A site that mixes acidic side chains with leucine and methionine poses two chemical problems. Its carboxylates are costly to strip of water, while its nonpolar surface is costly to leave wet. The site here, largely helical, belongs to a phage tail assembly chaperone protein (E, or 41 or 14) from Micrococcales, and the binder is a nanobody.

The target sequence, possibly one domain of the protein: MTTSTPAKKTMGPKRKGKKQYAQVTFPFEGFEGDFTLPKISTIPIGILAGLDEGEMAKFGKFLDEYAPGTSEAFLDLDSDELGDFMKAWSEAGGDNTPKSSN

The starting nanobody: QVQLVESGGGLVQAGGSLTLSCVASGRTSSLIYVGWFRQAPGKEREFVAAINLVLDITNYADSVKGRFTISRDDAKNTVYLQMNSLKPEETAVYYCAAFKDFNRVQVPSKAKYWGQGTQVTVSS

Here is the predicted structure of the unmutated complex.
């Protein structure tokens, strides 16, 4: 392994201000109480990519950081519930199903 | 619970193009992915492409990247596979598959539903 030291420090862009997570609240059949989750469109793309690859533990950790207590309920969903749950989550935030393009 | 019907297969010259369609019916709201696999004679079924219907993320086998495009039309419950620059070795039965969990979609055993397949033949 080689250690590299840049000859000149380069500062990449950074987000202005604090990242904001709009939260949505919705019921789901089979659970007591409402789910309070970040709006899907505000979740960092790196976290969503991990979910797409099945990294459920990392996703649960993200949820606990921003919506404590939610990861246990999310990870309790079964495969017959998961698709319906994701739809309910998206609809609660006003997120539309992505349009068919290219 | 979910039925998948492929269409659009046929005979095409090498270098040509073809669009496959997969129409889903039944309880389609439970689906997380829809994707395409193919099986040539005497070979195992192999992953081609998939789309995550919830996150709108696509995944492609390395052999088809840049030539194939997967897309969806939610109003028609249809997923499309546009295949460009087709090669003779891509001759196979193409199957639509659907998944109900977040997972690595490259694994056929993870699919919950399969279509009957559509034949694609690429001639030299």
């Amino acid at each position: 392994m080689t250690t590299s030291t840049p000859a000149k420090k380069t500062m990449g862009p950074k987000r202005k201000g604090k990242k904001q997570y709009a939260q949505v609240t919705f019921p789901f059949e089979g659970f007591e109480g409402d789910f309070t989750l970040p709006k899907i469109s505000t979740i960092p793309i790196g976290i969503l990519a991990g979910l797409d690859e099945g990294e459920m533990a990392k996703f649960g950790k993200f949820l606990d950081e921003y919506a404590p207590g939610t990861s246990e309920a999310f990870l309790d969903l079964d495969s017959d519930e998961l698709g319906d749950f994701m739809k309910a989550w998206s609809e609660a935030g006003g997120d539309n199903t992505p349009k068919s393009s290219n | 619970q979910v039925q998948l019907v492929e269409s659009g297969g046929g005979l095409v010259q090498a270098g040509g193009s073809l669009t496959l369609s997969c129409v889903a019916s039944g309880r389609t709201s439970s689906l997380i992915y829809v994707g395409w696999f193919r099986q040539a004679p005497g070979k195992e079924r192999e992953f081609v492409a998939a789309i995550n219907l919830v996150l709108d993320i696509t995944n492609y086998a390395d052999s088809v990247k840049g030539r194939f495009t997967i897309s969806r039309d939610d109003a028609k419950n249809t997923v499309y596979l546009q295949m460009n620059s087709l090669k003779p070795e891509e001759t196979a039965v193409y199957y639509c598959a659907a998944f109900k969990d977040f997972n690595r979609v490259q694994v056929p055993s993870k699919a919950k539903y399969w279509g009957q397949g559509t034949q694609v033949t690429v001639s030299s």

All structures and outcomes described here are computed rather than measured. Numbering runs sequentially along each chain and follows no antibody scheme. Each trial alters the running best, which is initially the starting nanobody.

## Trial 1

What does F to W at position 102, in CDR3, do? It gives a far poorer predicted binder. The phenylalanine nestles against the target's L51, L82 and M86, whereas the tryptophan variant cannot be placed on the target with confidence. The larger ring may not fit this hydrophobic patch.

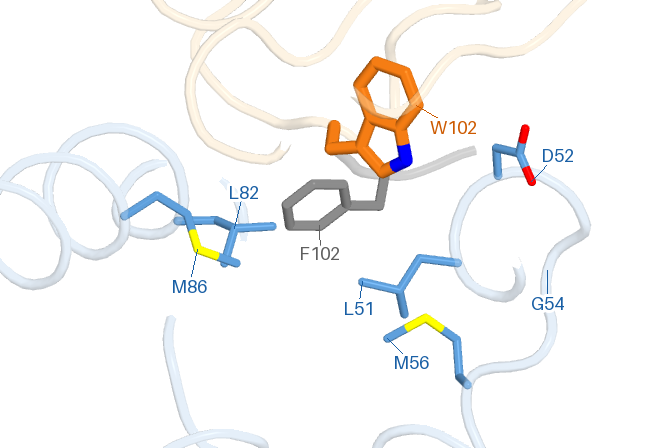
F (gray) to W (orange) at position 102, with target residues including L51, L82 and M86 in blue. Only one of the repeated predictions is pictured each time, with dashes for its possible hydrogen bonds; the discussion ignores those that don't recur across predictions.

## Trial 2

Does R to K at position 104, in CDR3, matter? The variant ranks higher and becomes the running best. Both side chains are positive, and both merely graze the target's E53. Elsewhere, binder L55 loses its packing with target L48, as does binder D101 with target S79, so the contacts do not explain the gain.

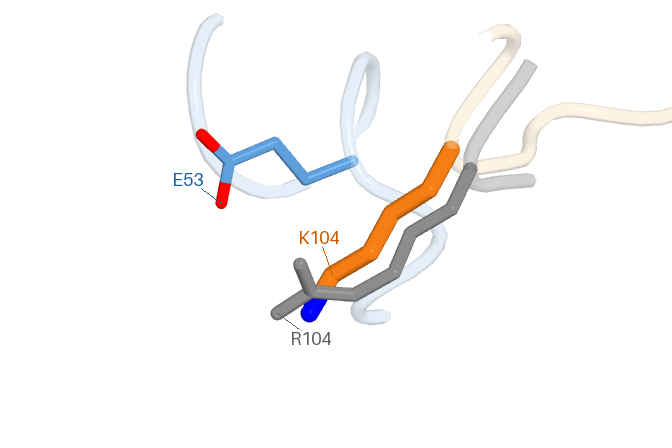
R to K at position 104, beside target E53.

## Trial 3

How does D to S at position 101, in CDR3, fare? The swap is predicted to be strongly deleterious. The aspartate only brushes the target's S79 and L82, yet with serine no reliable model of the complex emerges. Such light contacts cannot account for this, and an effect on the loop's shape is one possibility.

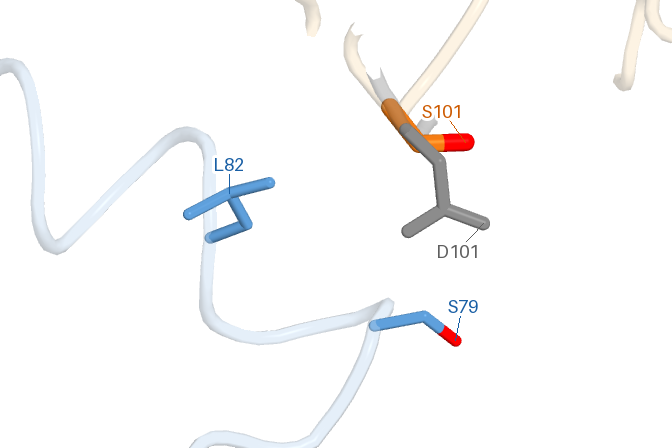
D to S at position 101, near target S79 and L82.

## Trial 4

What follows from N to G at position 103, in CDR3? The modelled interaction gets stronger, and the swap is kept. Asparagine skims the target's D52, E53 and G54, while glycine makes a hydrogen bond from its own backbone to that of D52. Having no side chain probably lets the loop approach or bend enough for this pairing.

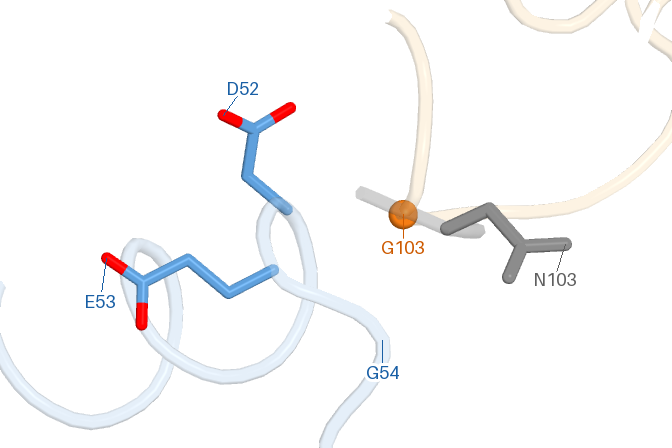
N to G at position 103, with target D52, E53 and G54.

## Trial 5

Where does V to L at position 54, in CDR2, leave the design? It ranks far lower. Valine rests on the target's M86, and leucine reaches K87 as well. However, binder R27 loses its hydrogen bond to the backbone of target D80, and binder L55 and K100 lose their packing with target L51 and S79, respectively. The extra bulk seems to shift the nanobody, costing more than the new contact provides.

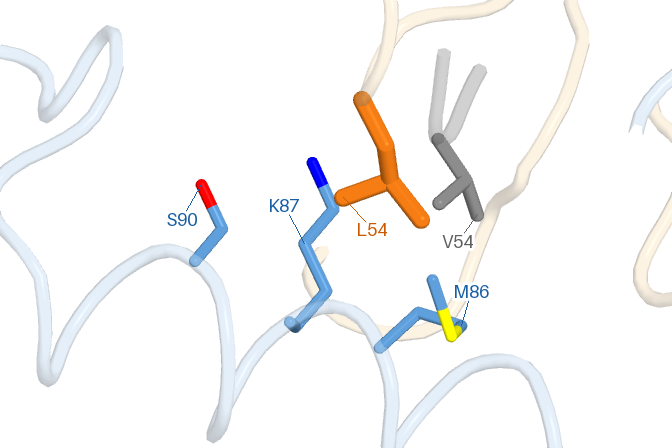
V to L at position 54, with target M86, K87 and S90.

## Trial 6

What is the effect of G to A at position 103, in CDR3? The modelled interaction gets much weaker. The backbone hydrogen bond to target D52 disappears, leaving faint contacts along target L51 to G54. Binder K104 settles against target E53, but binder L55 slips off target L51. Since glycine outranks both alanine and asparagine, this spot plausibly needs its small size or backbone freedom.

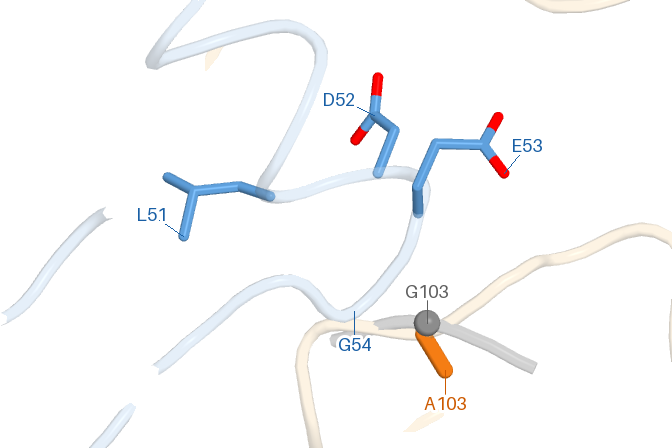
G to A at position 103, alongside target L51 to G54.

## Trial 7

What happens with K to Y at position 100, in CDR3? The result is a much poorer predicted binder. Lysine lies against S79 and D80 in a target loop and forms a salt bridge with D80. Tyrosine keeps only the packing with D80, suggesting that a neutral ring cannot stand in for the charge pair.

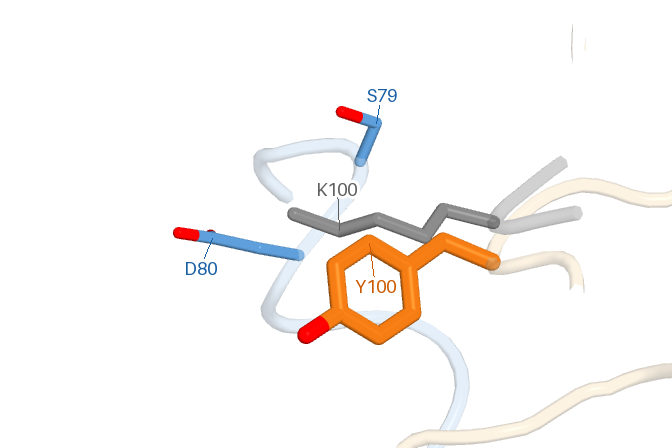
K to Y at position 100, with target S79 and D80.

## Trial 8

How does the design respond to L to R at position 55, in CDR2? It ranks far below the running best. Leucine sits against the target's L51 and D52, but the arginine variant has no dependable placement. Despite the nearby acid, a long, charged side chain may be ill suited to covering L51.

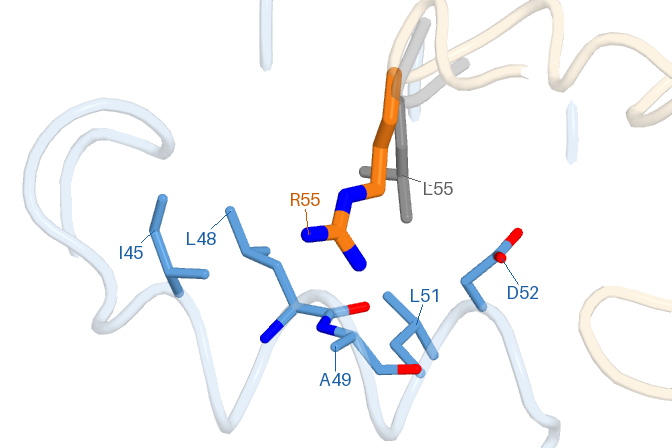
L to R at position 55, laid onto the earlier design's pose, with target residues including L48, L51 and D52.

## Trial 9

What about L to I at position 55? This swap is predicted to be highly deleterious. Isoleucine meets the target's L48 and gives up leucine's contacts with L51 and D52. The isomers have similar hydrophobicity, so the likely cause is shape: isoleucine branches closer to the backbone.

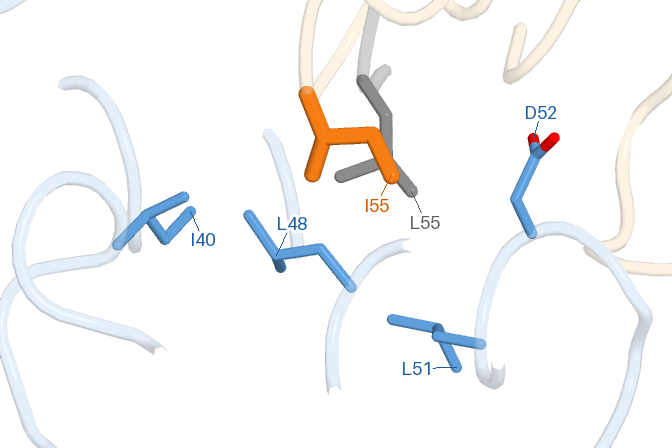
L to I at position 55, with target I40, L48, L51 and D52.

## Trial 10

Does T to H at position 58, in CDR2, change the prediction? It is predicted to be neutral and is not kept. Neither residue makes lasting contact with the target, which is consistent with a position outside the working interface.

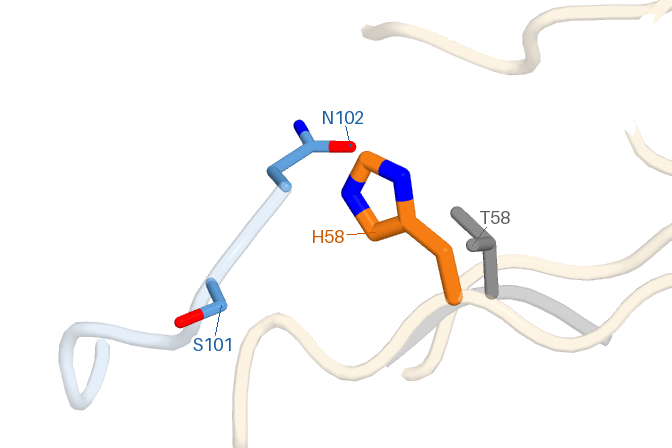
T to H at position 58, with target S101 and N102.

## Trial 11

What comes of K to A at position 100, in CDR3? The modelled interaction becomes far weaker. Alanine still touches the target's S79 but loses the packing and salt bridge with D80. Binder K112 pairs with D80 instead, without rescuing the design. Together with the tyrosine result, this implies that the positive charge is best delivered from position 100.

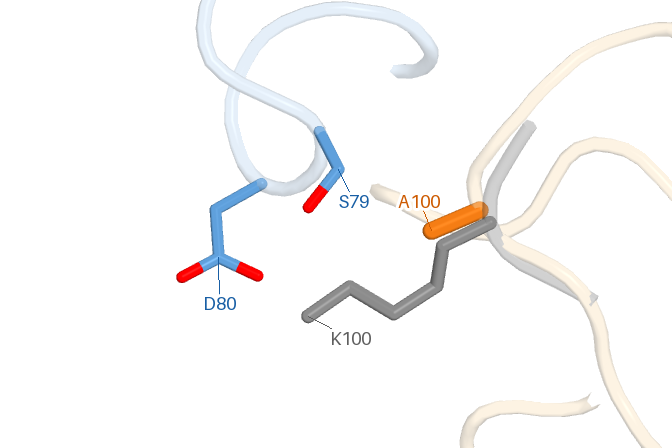
K to A at position 100, beside target S79 and D80.

## Trial 12

How does Y to K at position 33, in CDR1, compare? The variant is a better predicted binder and becomes the running best. Tyrosine lies against target D52 and hydrogen bonds to its backbone and side chain. Lysine preserves the packing and backbone bond while meeting the carboxylate in a salt bridge, the probable source of the gain. Binder F102 also gains packing with target D52, and binder K104 with target E53.

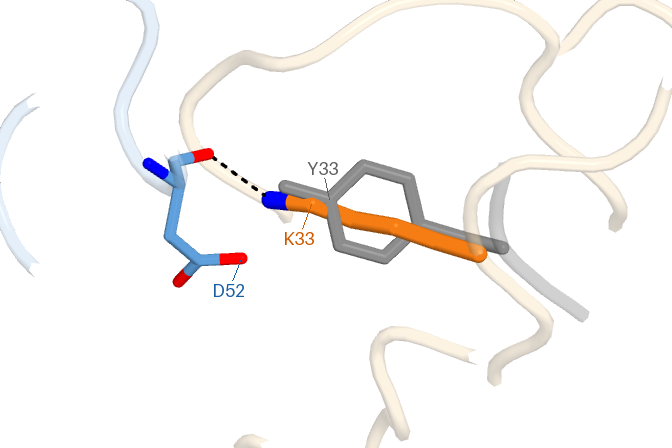
Y to K at position 33, with target D52.

## Trial 13

With K33 now in the binder, what does L to I at position 55 do? It ranks lower, though the drop is smaller than before. Isoleucine contacts the target's L48 and D52 but again misses L51, and binder K104 loses its packing with target E53. Covering L48 appears not to make up for leaving L51.

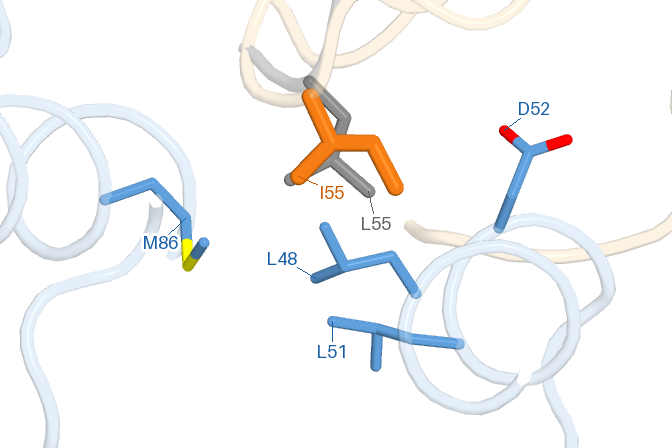
L to I at position 55, with target L48, L51, D52 and M86.

## Trial 14

And L to M at position 55? The modelled interaction gets weaker. Methionine keeps the target's L51 and adds L48, but lets go of D52. Of the residues tried here, only leucine is seen covering L51 and D52 together, which may explain its advantage.

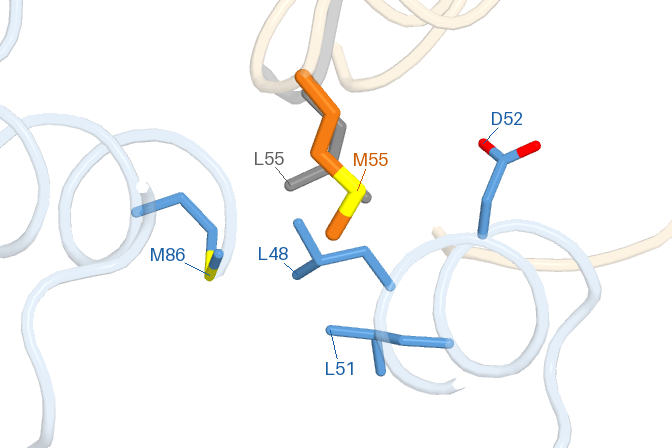
L to M at position 55, near target L48, L51, D52 and M86.

## Trial 15

What results from L to F at position 53, in CDR2? The swap is predicted to be deleterious. Neither side chain engages the target consistently, but binder R27 loses its hydrogen bond to the backbone of target D80. The effect is presumably indirect, perhaps through the ring nudging neighbouring binder loops.

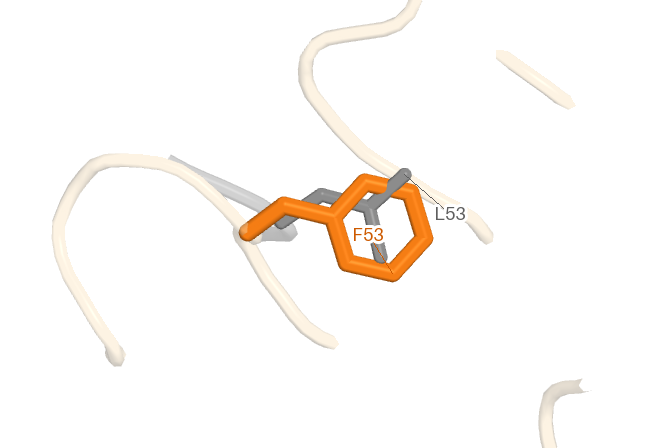
L to F at position 53, with no target residue close enough to draw.

## Trial 16

How does D to V at position 101, in CDR3, turn out? It ranks about the same, and the running best keeps aspartate. Both residues make only glancing contact with the target's S79 and L82. The negative charge therefore seems dispensable, and the contacts leave open why serine fares so much worse than valine.

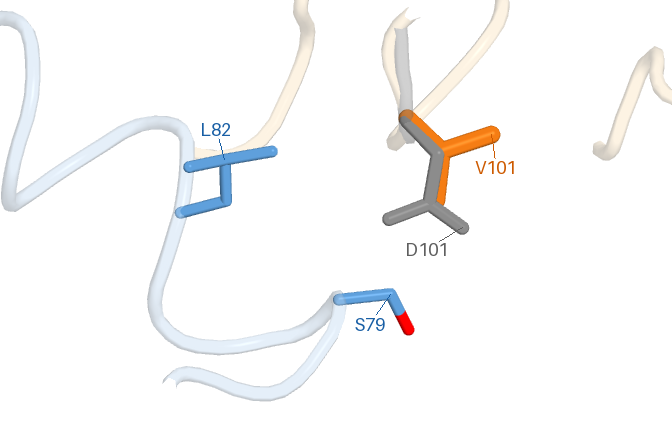
D to V at position 101, with target S79 and L82.

## The overall best

The best design combines R to K at position 104, N to G at position 103 and Y to K at position 33. It ranks far higher than the start, and its interface is predicted with confidence.

Its sequence: QVQLVESGGGLVQAGGSLTLSCVASGRTSSLIKVGWFRQAPGKEREFVAAINLVLDITNYADSVKGRFTISRDDAKNTVYLQMNSLKPEETAVYYCAAFKDFGKVQVPSKAKYWGQGTQVTVSS

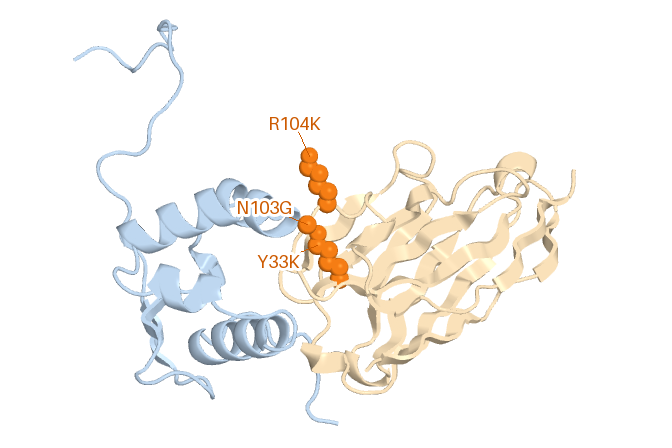
The final complex, with the target pale blue, the binder pale orange and the changed side chains as orange spheres.

## What the target wants

The predictions favor positive charges and hydrogen bond donors placed precisely against the target's aspartates. The binder's K33, N52 and G103 backbone engage target D52, its K100 pairs with target D80, and its R27 and S29 hold target D84. Lysine is also preferred to arginine at binder position 104, for unclear reasons.

Against the target's L51, L82 and M86, the predictions favor closely fitted nonpolar side chains, supplied by binder I32, V54, L55 and F102. Binder position 58 tolerates histidine, and 101 tolerates valine. The changes to avoid, on these predictions, are extra bulk at 53, 54 or 102, a side chain at 103, serine at 101, replacing the leucine at 55, and removing the positive charge at 100.